User: What is the target?

Advisor: It is the UPF0125 protein IPMB12_04405 from Orbaceae, or possibly one domain of it.

User: The binder is a nanobody, and both chains are numbered sequentially, without antibody numbering.

Target sequence: MINIEVIYALPEQSYAQTLQVNEGCTIQDAITQSGILQQVHLELPPYAVGIWGRRAQLEDLVKDGDRIEIYRELLDDPKEIRRRRGVMKRK

Starting design: QVQLQESGGGLVQAGGSLRLSCTTSGLTSSLGVLSWFRQAPGEEREFVGAISWSNGRTDYADSVKGRFTISRDNAKNTFYLQMNSLKTEDTAVYYCAASELLYGGGIDDADYWGQGTQVTVSS

Structure prediction before any mutation:
């Protein structure tokens, strides 16, 4: 069993669940097992996810200590969102 | 506007230690992540480690586990990278970076970046 955390952040409130899962668990399985989708009334895939602030895929395996983040669905083009934040050059 | 500024870089002998600082301003998310990256000349940028600024949990790249530690000031405006048992392979420009995770998180490696501080490890 490994220990993980699942996070969903909104501007006004954040939701977090900690749980133990088996090794070989995917991000999708971890999110489903966490119960967080029911708590926040979020539809099953497709939704964007990441680990420790970096984009990941639902099929990726989780590791002990992973902080799994469910990102808000993008209503706009990703290029447009970068424009709203101010254009930043990647390094 | 979010600003990140690294400091504390310099020259150090192999086996030595160095502590980098990242001073932050303008961050608003309670569940964000502060990450450290590094880039050596002619190489792609490499993840070093990250810290959750809400609960202090950390994650590290295998190449630095056991040697590097990320922490933060209790005031929550400064984060540190303590580097011990330094090797010549650790020579790079080190960057701090932040992800606020409210909108469009995970589009890039991080939402905001510092300008970098040079660390040089001599044998």
């Amino acid at each position: 069993m490994i220990n993980i955390e699942v996070i969903y952040a909104l501007p006004e409130q954040s939701y977090a669940q900690t749980l133990q899962v088996n090794e070989g668990c995917t991000i999708q399985d971890a999110i489903t097992q966490s119960g967080i989708l029911q708590q926040v009334h979020l539809e099953l895939p497709p939704y964007a996810v990441g680990i420790w602030g970096r984009r990941a895929q639902l099929e990726d395996l989780v590791k002990d200590g992973d902080r799994i983040e469910i990102y808000r669905e993008l209503l706009d083009d990703p290029k447009e969102i970068r424009r709203r934040r101010g254009v930043m050059k990647r390094k | 506007q979010v600003q990140l500024q690294e400091s504390g870089g310099g020259l150090v002998q192999a086996g030595g230690s160095l502590r980098l600082s990242c001073t932050t301003s303008g961050l608003t998310s309670s569940l964000g992540v502060l990450s450290w990256f590094r880039q050596a000349p002619g190489e792609e940028r490499e993840f070093v480690g990250a810290i959750s600024w809400s609960n202090g949990r950390t994650d590290y790249a295998d190449s630095v586990k056991g040697r590097f530690t990320i922490s933060r000031d209790n005031a929550k405006n400064t984060f540190y990278l303590q580097m011990n048992s330094l090797k010549t392979e650790d020579t790079a420009v080190y960057y701090c970076a932040a992800s606020e995770l409210l909108y469009g998180g995970g589009i890039d490696d991080a939402d905001y970046w510092g300008q970098g501080t040079q660390v040089t490890v001599s044998s």

Where is the site?

Advisor: It spans the target's strand residues E5, I7, A9, L10, R67 and E69, and loop residues including W52, G53, R54, R55, Y71 and R72. All structures and binding effects here are computed, not measured.

User: The first design makes three replacements in the binder. S52D changes a CDR2 serine resting on the target's W52. In CDR3, Y103R and G106P change residues that graze the target's P11 and R72, and its G53 and R55, respectively. Is it predicted to bind more strongly or more weakly than the start?

Advisor: More strongly, so it becomes the baseline. The binder's D52 keeps the W52 contact and adds a salt bridge to the target's R67, P106 lies against the target's Y71, and R103 has no lasting partner. The pose shifts, and the binder's L31 loses its hold on the target's S14 and R67. Charge pairing and a stiffer loop may both help, but this design cannot separate them.

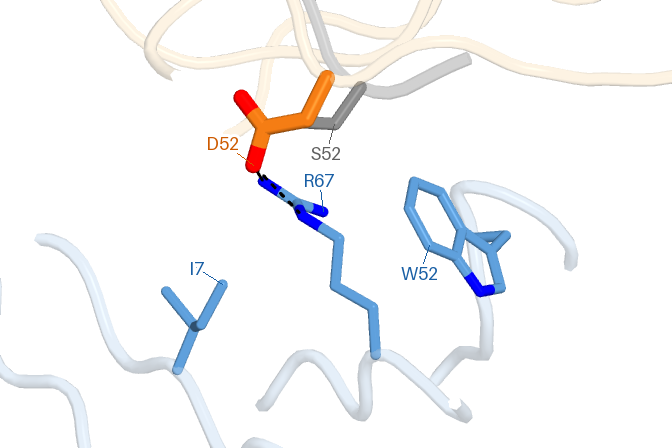
S52D beside the target's I7, W52 and R67, with the old side chain gray, the new one orange and target residues blue. These views use one predicted model apiece and draw its polar contacts as dashes; the text counts only contacts that most of the models share.

User: P106D puts an acid in place of the proline lying against the target's Y71. Is this a stronger binder in the predictions?

Advisor: No, a weaker one. D106 finds no stable partner, and the pose moves, bringing the binder's D59 near the target's similarly charged D66. Losing proline's ring probably costs both packing and loop shape.

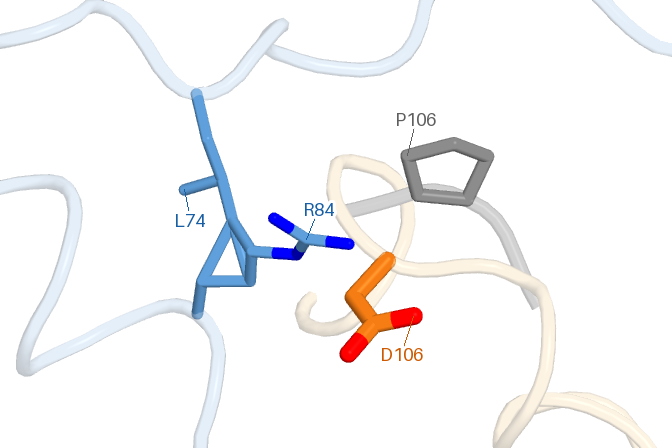
P106D with the target's L74 and R84, the old binder overlaid on the new pose.

User: T58S trims a CDR2 threonine that only brushes the target's W52. Does that strengthen the modelled hold?

Advisor: No, it stays roughly where it was, and the baseline stands. Serine brushes W52 too, so the missing methyl seems to matter little.

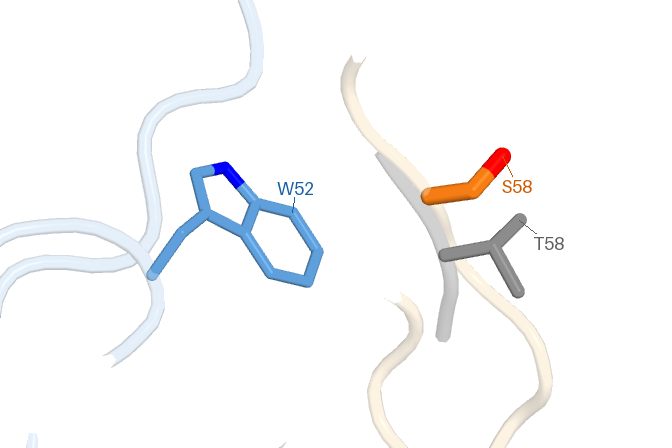
T58S beside the target's W52.

User: G105R changes a CDR3 glycine in faint contact with the target's Y71. Is the binder expected to become less sticky?

Advisor: No, about equally sticky, and the replacement is not kept. Arginine touches Y71 just as faintly, apparently gaining nothing from its length or charge.

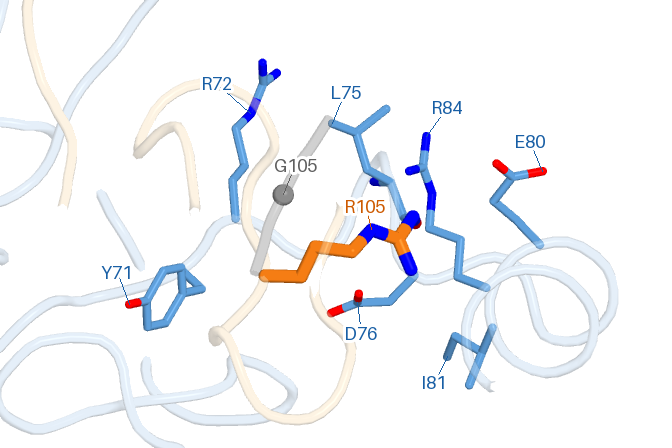
G105R with target residues including Y71, R72, D76 and E80.

User: D111T removes a CDR3 acid that has no consistent target contact in the baseline. Is predicted binding stronger or weaker?

Advisor: Neither, it is about on par, so D111 stays. Threonine has no partner either. The salt bridge from D111 to the target's R85 in the starting design is already absent from the baseline.

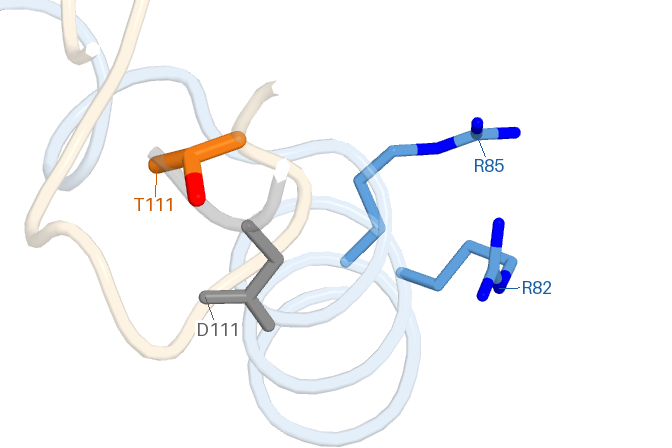
D111T with the target's R82 and R85.

User: Next come L31A, D59P and P106E together. L31 in CDR1 grazes the target's A9 and S14, D59 in CDR2 sits on its W52, and P106 on its Y71. Is this computed to be a stronger binder?

Advisor: No, it is weaker, with no reliable pose from which to read contacts. Losing P106 is a plausible cause, given P106D, but the other replacements may contribute.

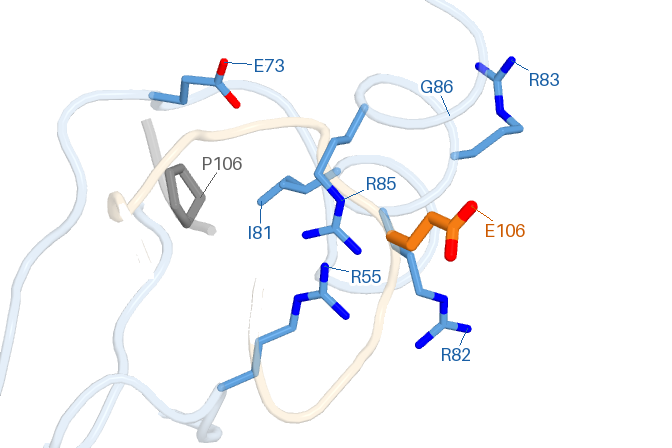
P106E overlaid on the earlier pose, with target residues including R55, E73, R82 and R85.

User: P106I alone offers a hydrophobic side chain where proline meets the target's Y71. Does it strengthen the predicted grip?

Advisor: No, binding weakens, and the pose is uncertain. Since both aspartate and isoleucine fall short, the position probably depends on proline's shape or backbone constraint more than on hydrophobicity.

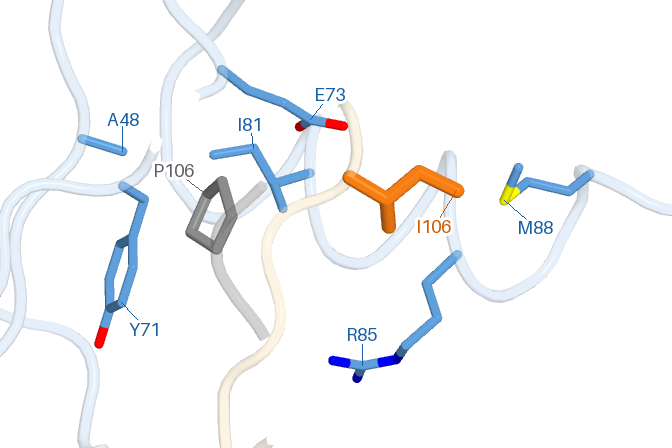
P106I overlaid on the earlier pose, with target residues including Y71, E73 and I81.

User: Another design combines V33N, S35Q and S99Y. In CDR1, V33 presses on the target's W52 and R67, and S35 skims W52. S99 in CDR3 skims the target's G53. Is the modelled binder less sticky?

Advisor: Yes, far less, and no dependable pose emerges. Making the valine polar while enlarging both serines may spoil the fit around W52 and G53, though no single replacement can be blamed.

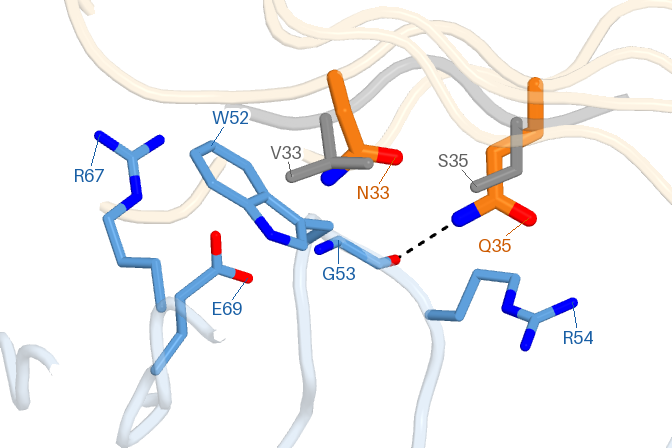
V33N and S35Q with the target's W52, G53, R54, R67 and E69.

User: D52Y swaps out the binder's aspartate, which touches the target's W52 and salt-bridges to its R67. Is the prediction stronger or weaker than the baseline?

Advisor: Much weaker, without a trustworthy pose. Tyrosine is bulky and cannot supply the negative charge, which suggests that a small acid suits the spot beside R67.

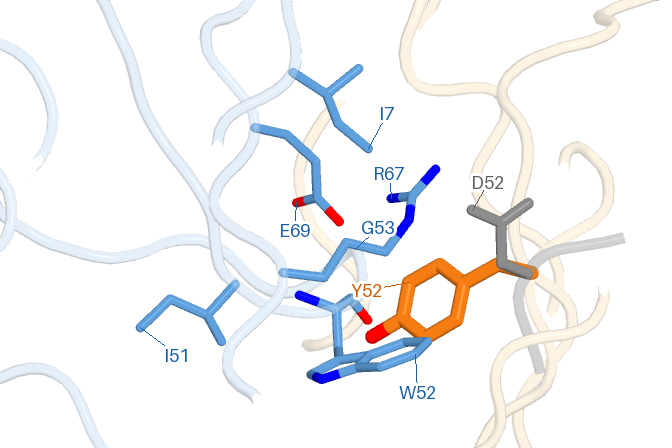
D52Y overlaid on the earlier pose, with target residues including I7, W52 and R67.

User: Consider R57N, S99N and P106N. R57 in CDR2 salt-bridges to the target's E5, rests on W52 and hydrogen-bonds to the G65 backbone. S99 skims the target's G53, and P106 meets its Y71. Is a stronger binder expected?

Advisor: No, a weaker one, whose placement is unclear. Asparagine cannot reproduce arginine's reach or charge, but the proline is lost too, so the cost of R57N itself is unknown.

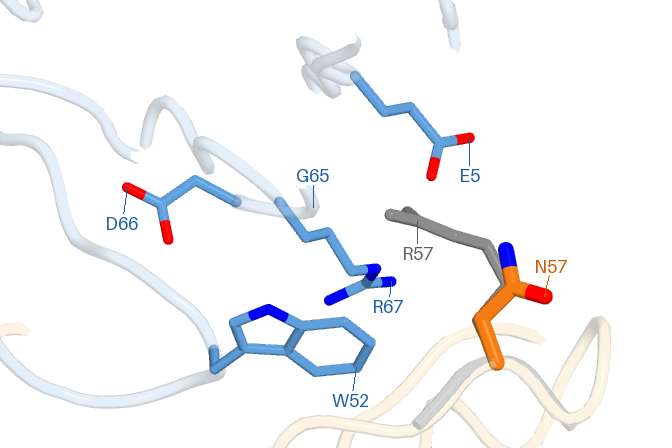
R57N with the target's E5, W52, G65, D66 and R67.

User: I107G removes a CDR3 side chain that leans on the target's Y71. Does it strengthen the computed hold?

Advisor: Yes, and this design becomes the baseline. G107 only grazes the target's R55, but the binder's S99 now packs against the target's G53 and hydrogen-bonds to its backbone. Glycine's small size and flexibility may let CDR3 settle closer. Meanwhile, the binder's D59 comes near the target's acidic D66.

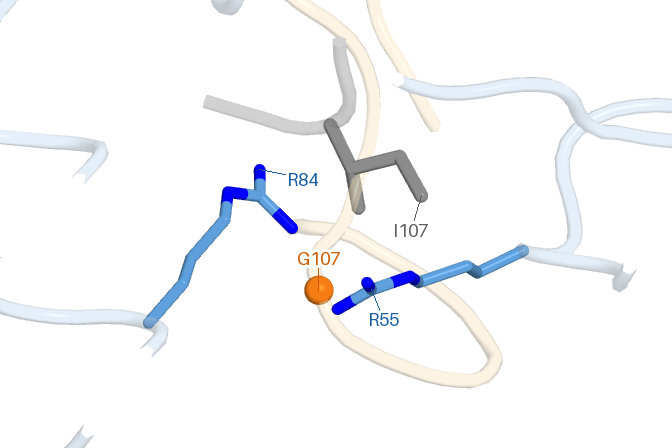
I107G with the target's R55 and R84, the old binder overlaid on the new pose.

User: What about D52Y, L102M and G107Y? The binder's D52 touches the target's W52 and pairs with R67, L102 in CDR3 covers the target's A9 and L10, and G107 grazes its R55. Is predicted stickiness lower?

Advisor: Yes, far lower, despite many new contacts. Both tyrosines hydrogen-bond to the target's W52 backbone, and M102 extends to its P11 and R72. But the pose shifts, the R67 salt bridge disappears, and the binder's V33 and framework F37 lose their packing on the target's W52 to R54 stretch. D52Y, already costly alone, could explain much of this.

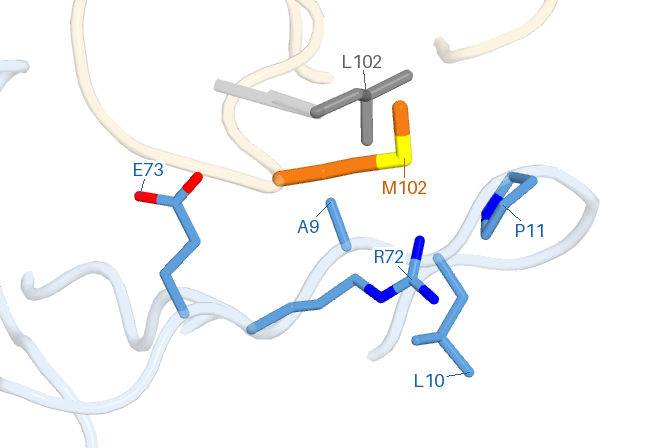
L102M with the target's A9, L10, P11, R72 and E73.

User: D52S and G107I restore starting residues, alongside P106Y. The binder's D52 meets the target's W52 and R67, P106 now nestles against its G53, R54 and Y71, and G107 grazes R55. Is modelled binding stronger or weaker?

Advisor: Far weaker. Serine keeps the W52 contact without the salt bridge, and Y106 and I107 make only glancing contacts. The pose moves, and the binder's V33 and S99 let go of the target's G53. The lost charge and the bulkier loop probably both contribute.

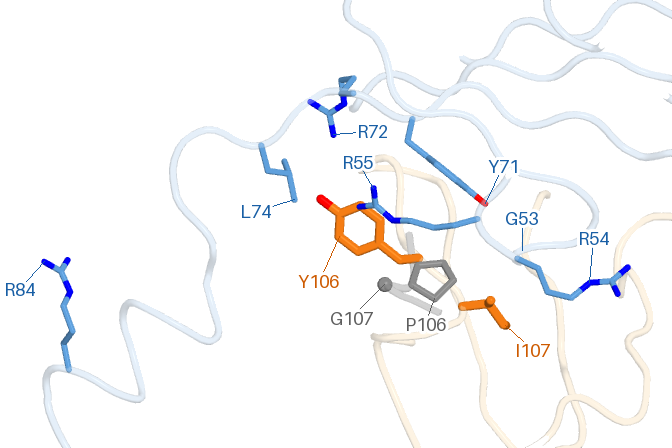
P106Y and G107I with target residues including G53, R55, Y71, R72 and L74.

User: G32N in CDR1 comes with G104E and D109A in CDR3. The old residues lightly touch the target, G32 at R67, G104 at Y71 and E73, and D109 at G53 and R54. Is this predicted to be a stronger binder?

Advisor: No, it is weaker. N32 hydrogen-bonds to the target's R67 and E104 reaches its L74, while A109 stays marginal. However, the binder's P106 leaves the target's Y71, and D108 loses a backbone hydrogen bond to the target's R55. Those losses may outweigh the gains, but the responsible replacement is unclear.

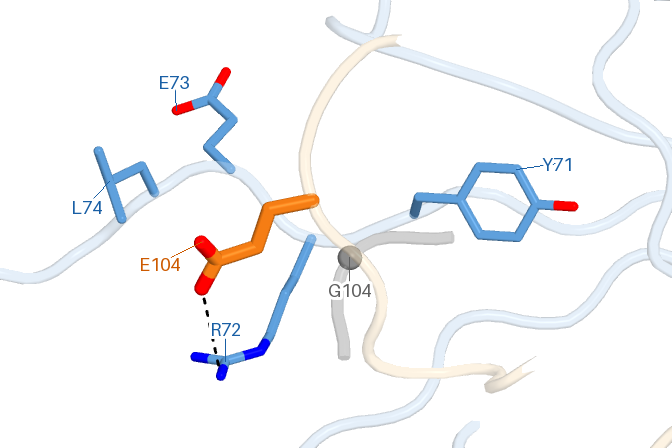
G104E with the target's Y71, R72, E73 and L74.

User: R103G removes an arginine that hardly reaches the target's E73. Does the expected hold strengthen?

Advisor: No, it stays about level, so R103 remains. The binder's G103 and G104 make backbone hydrogen bonds with the target's R72 and R55, respectively, without net benefit. The arginine side chain appears dispensable.

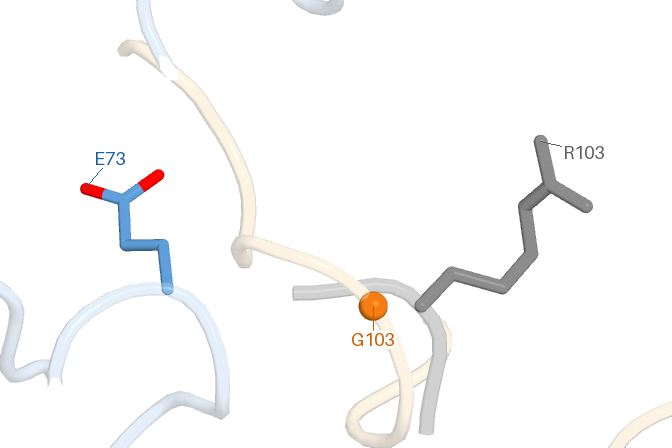
R103G beside the target's E73.

User: D59V replaces an aspartate that sits on the target's W52, salt-bridges to its K63 and lies near its D66. Does the binder become less sticky in the predictions?

Advisor: No, it becomes stickier, and this is the new baseline. Valine keeps the W52 packing and gives up both charge interactions. Relieving repulsion from D66, with a nonpolar group beside tryptophan, probably outweighs the lost salt bridge.

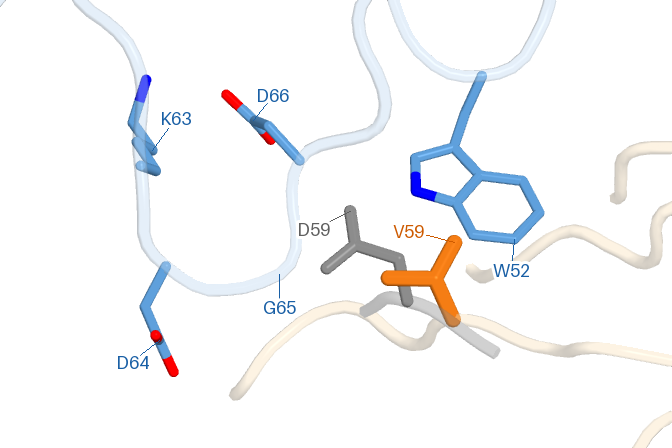
D59V with the target's W52, K63, D64, G65 and D66.

User: D108I changes a CDR3 aspartate whose backbone hydrogen-bonds to that of the target's R55. Is computed binding stronger or weaker?

Advisor: Weaker, so D108 stays. The backbone bond survives, and the contacts do not explain the drop.

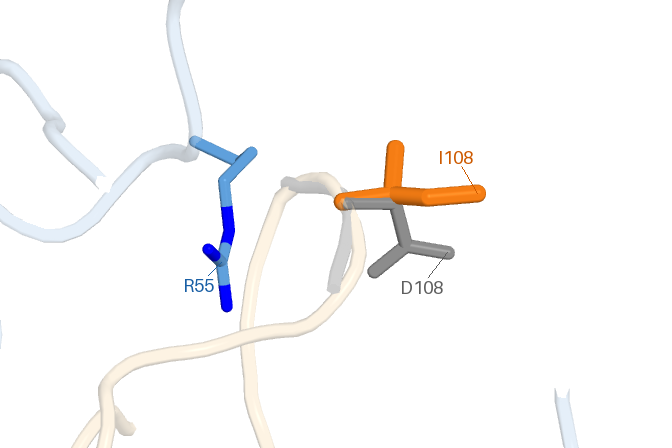
D108I beside the target's R55.

User: Which design is best overall?

Advisor: The one carrying S52D, D59V, Y103R, G106P and I107G. It is predicted to bind far better than the start, with moderate confidence in the interface.

Final sequence: QVQLQESGGGLVQAGGSLRLSCTTSGLTSSLGVLSWFRQAPGEEREFVGAIDWSNGRTVYADSVKGRFTISRDNAKNTFYLQMNSLKTEDTAVYYCAASELLRGGPGDDADYWGQGTQVTVSS

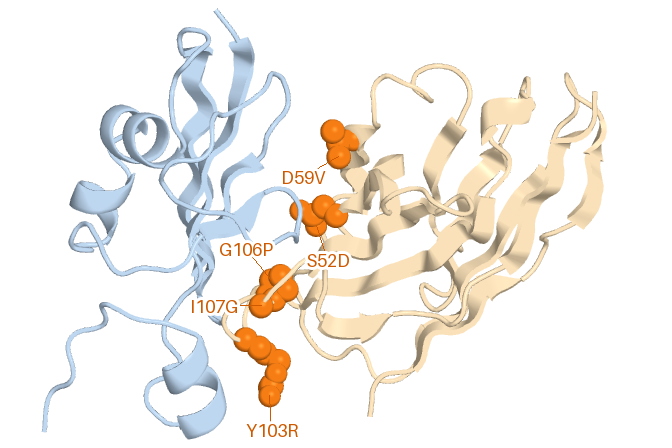
The whole final complex, target pale blue and binder pale orange, with side chains that differ from the start as orange spheres.

User: What does this target want from a binder?

Advisor: The predictions favor a small acid at binder position 52, facing the target's R67, and a nonpolar valine at 59, against its W52. In CDR3 they favor proline at 106, by the target's R54 and Y71, then glycine at 107, and aspartate over isoleucine at 108.

Other contacts look worth keeping, though none is tested alone. The binder's V33 and S99 fit closely against the target's W52 and G53, while R57 and D109 pair with the target's E5 and R54, respectively. The binder's F37 and F47 also pack on R54, L101 on the target's E69 and Y71, and L102 on its A9 and L10.

Binder positions 58, 103, 105 and 111 tolerate the replacements tried. The predictions argue against bulk at 52 or 107, giving up P106, and placing an acid near the target's D66. Extra contacts seem to offer little when they displace the existing ones.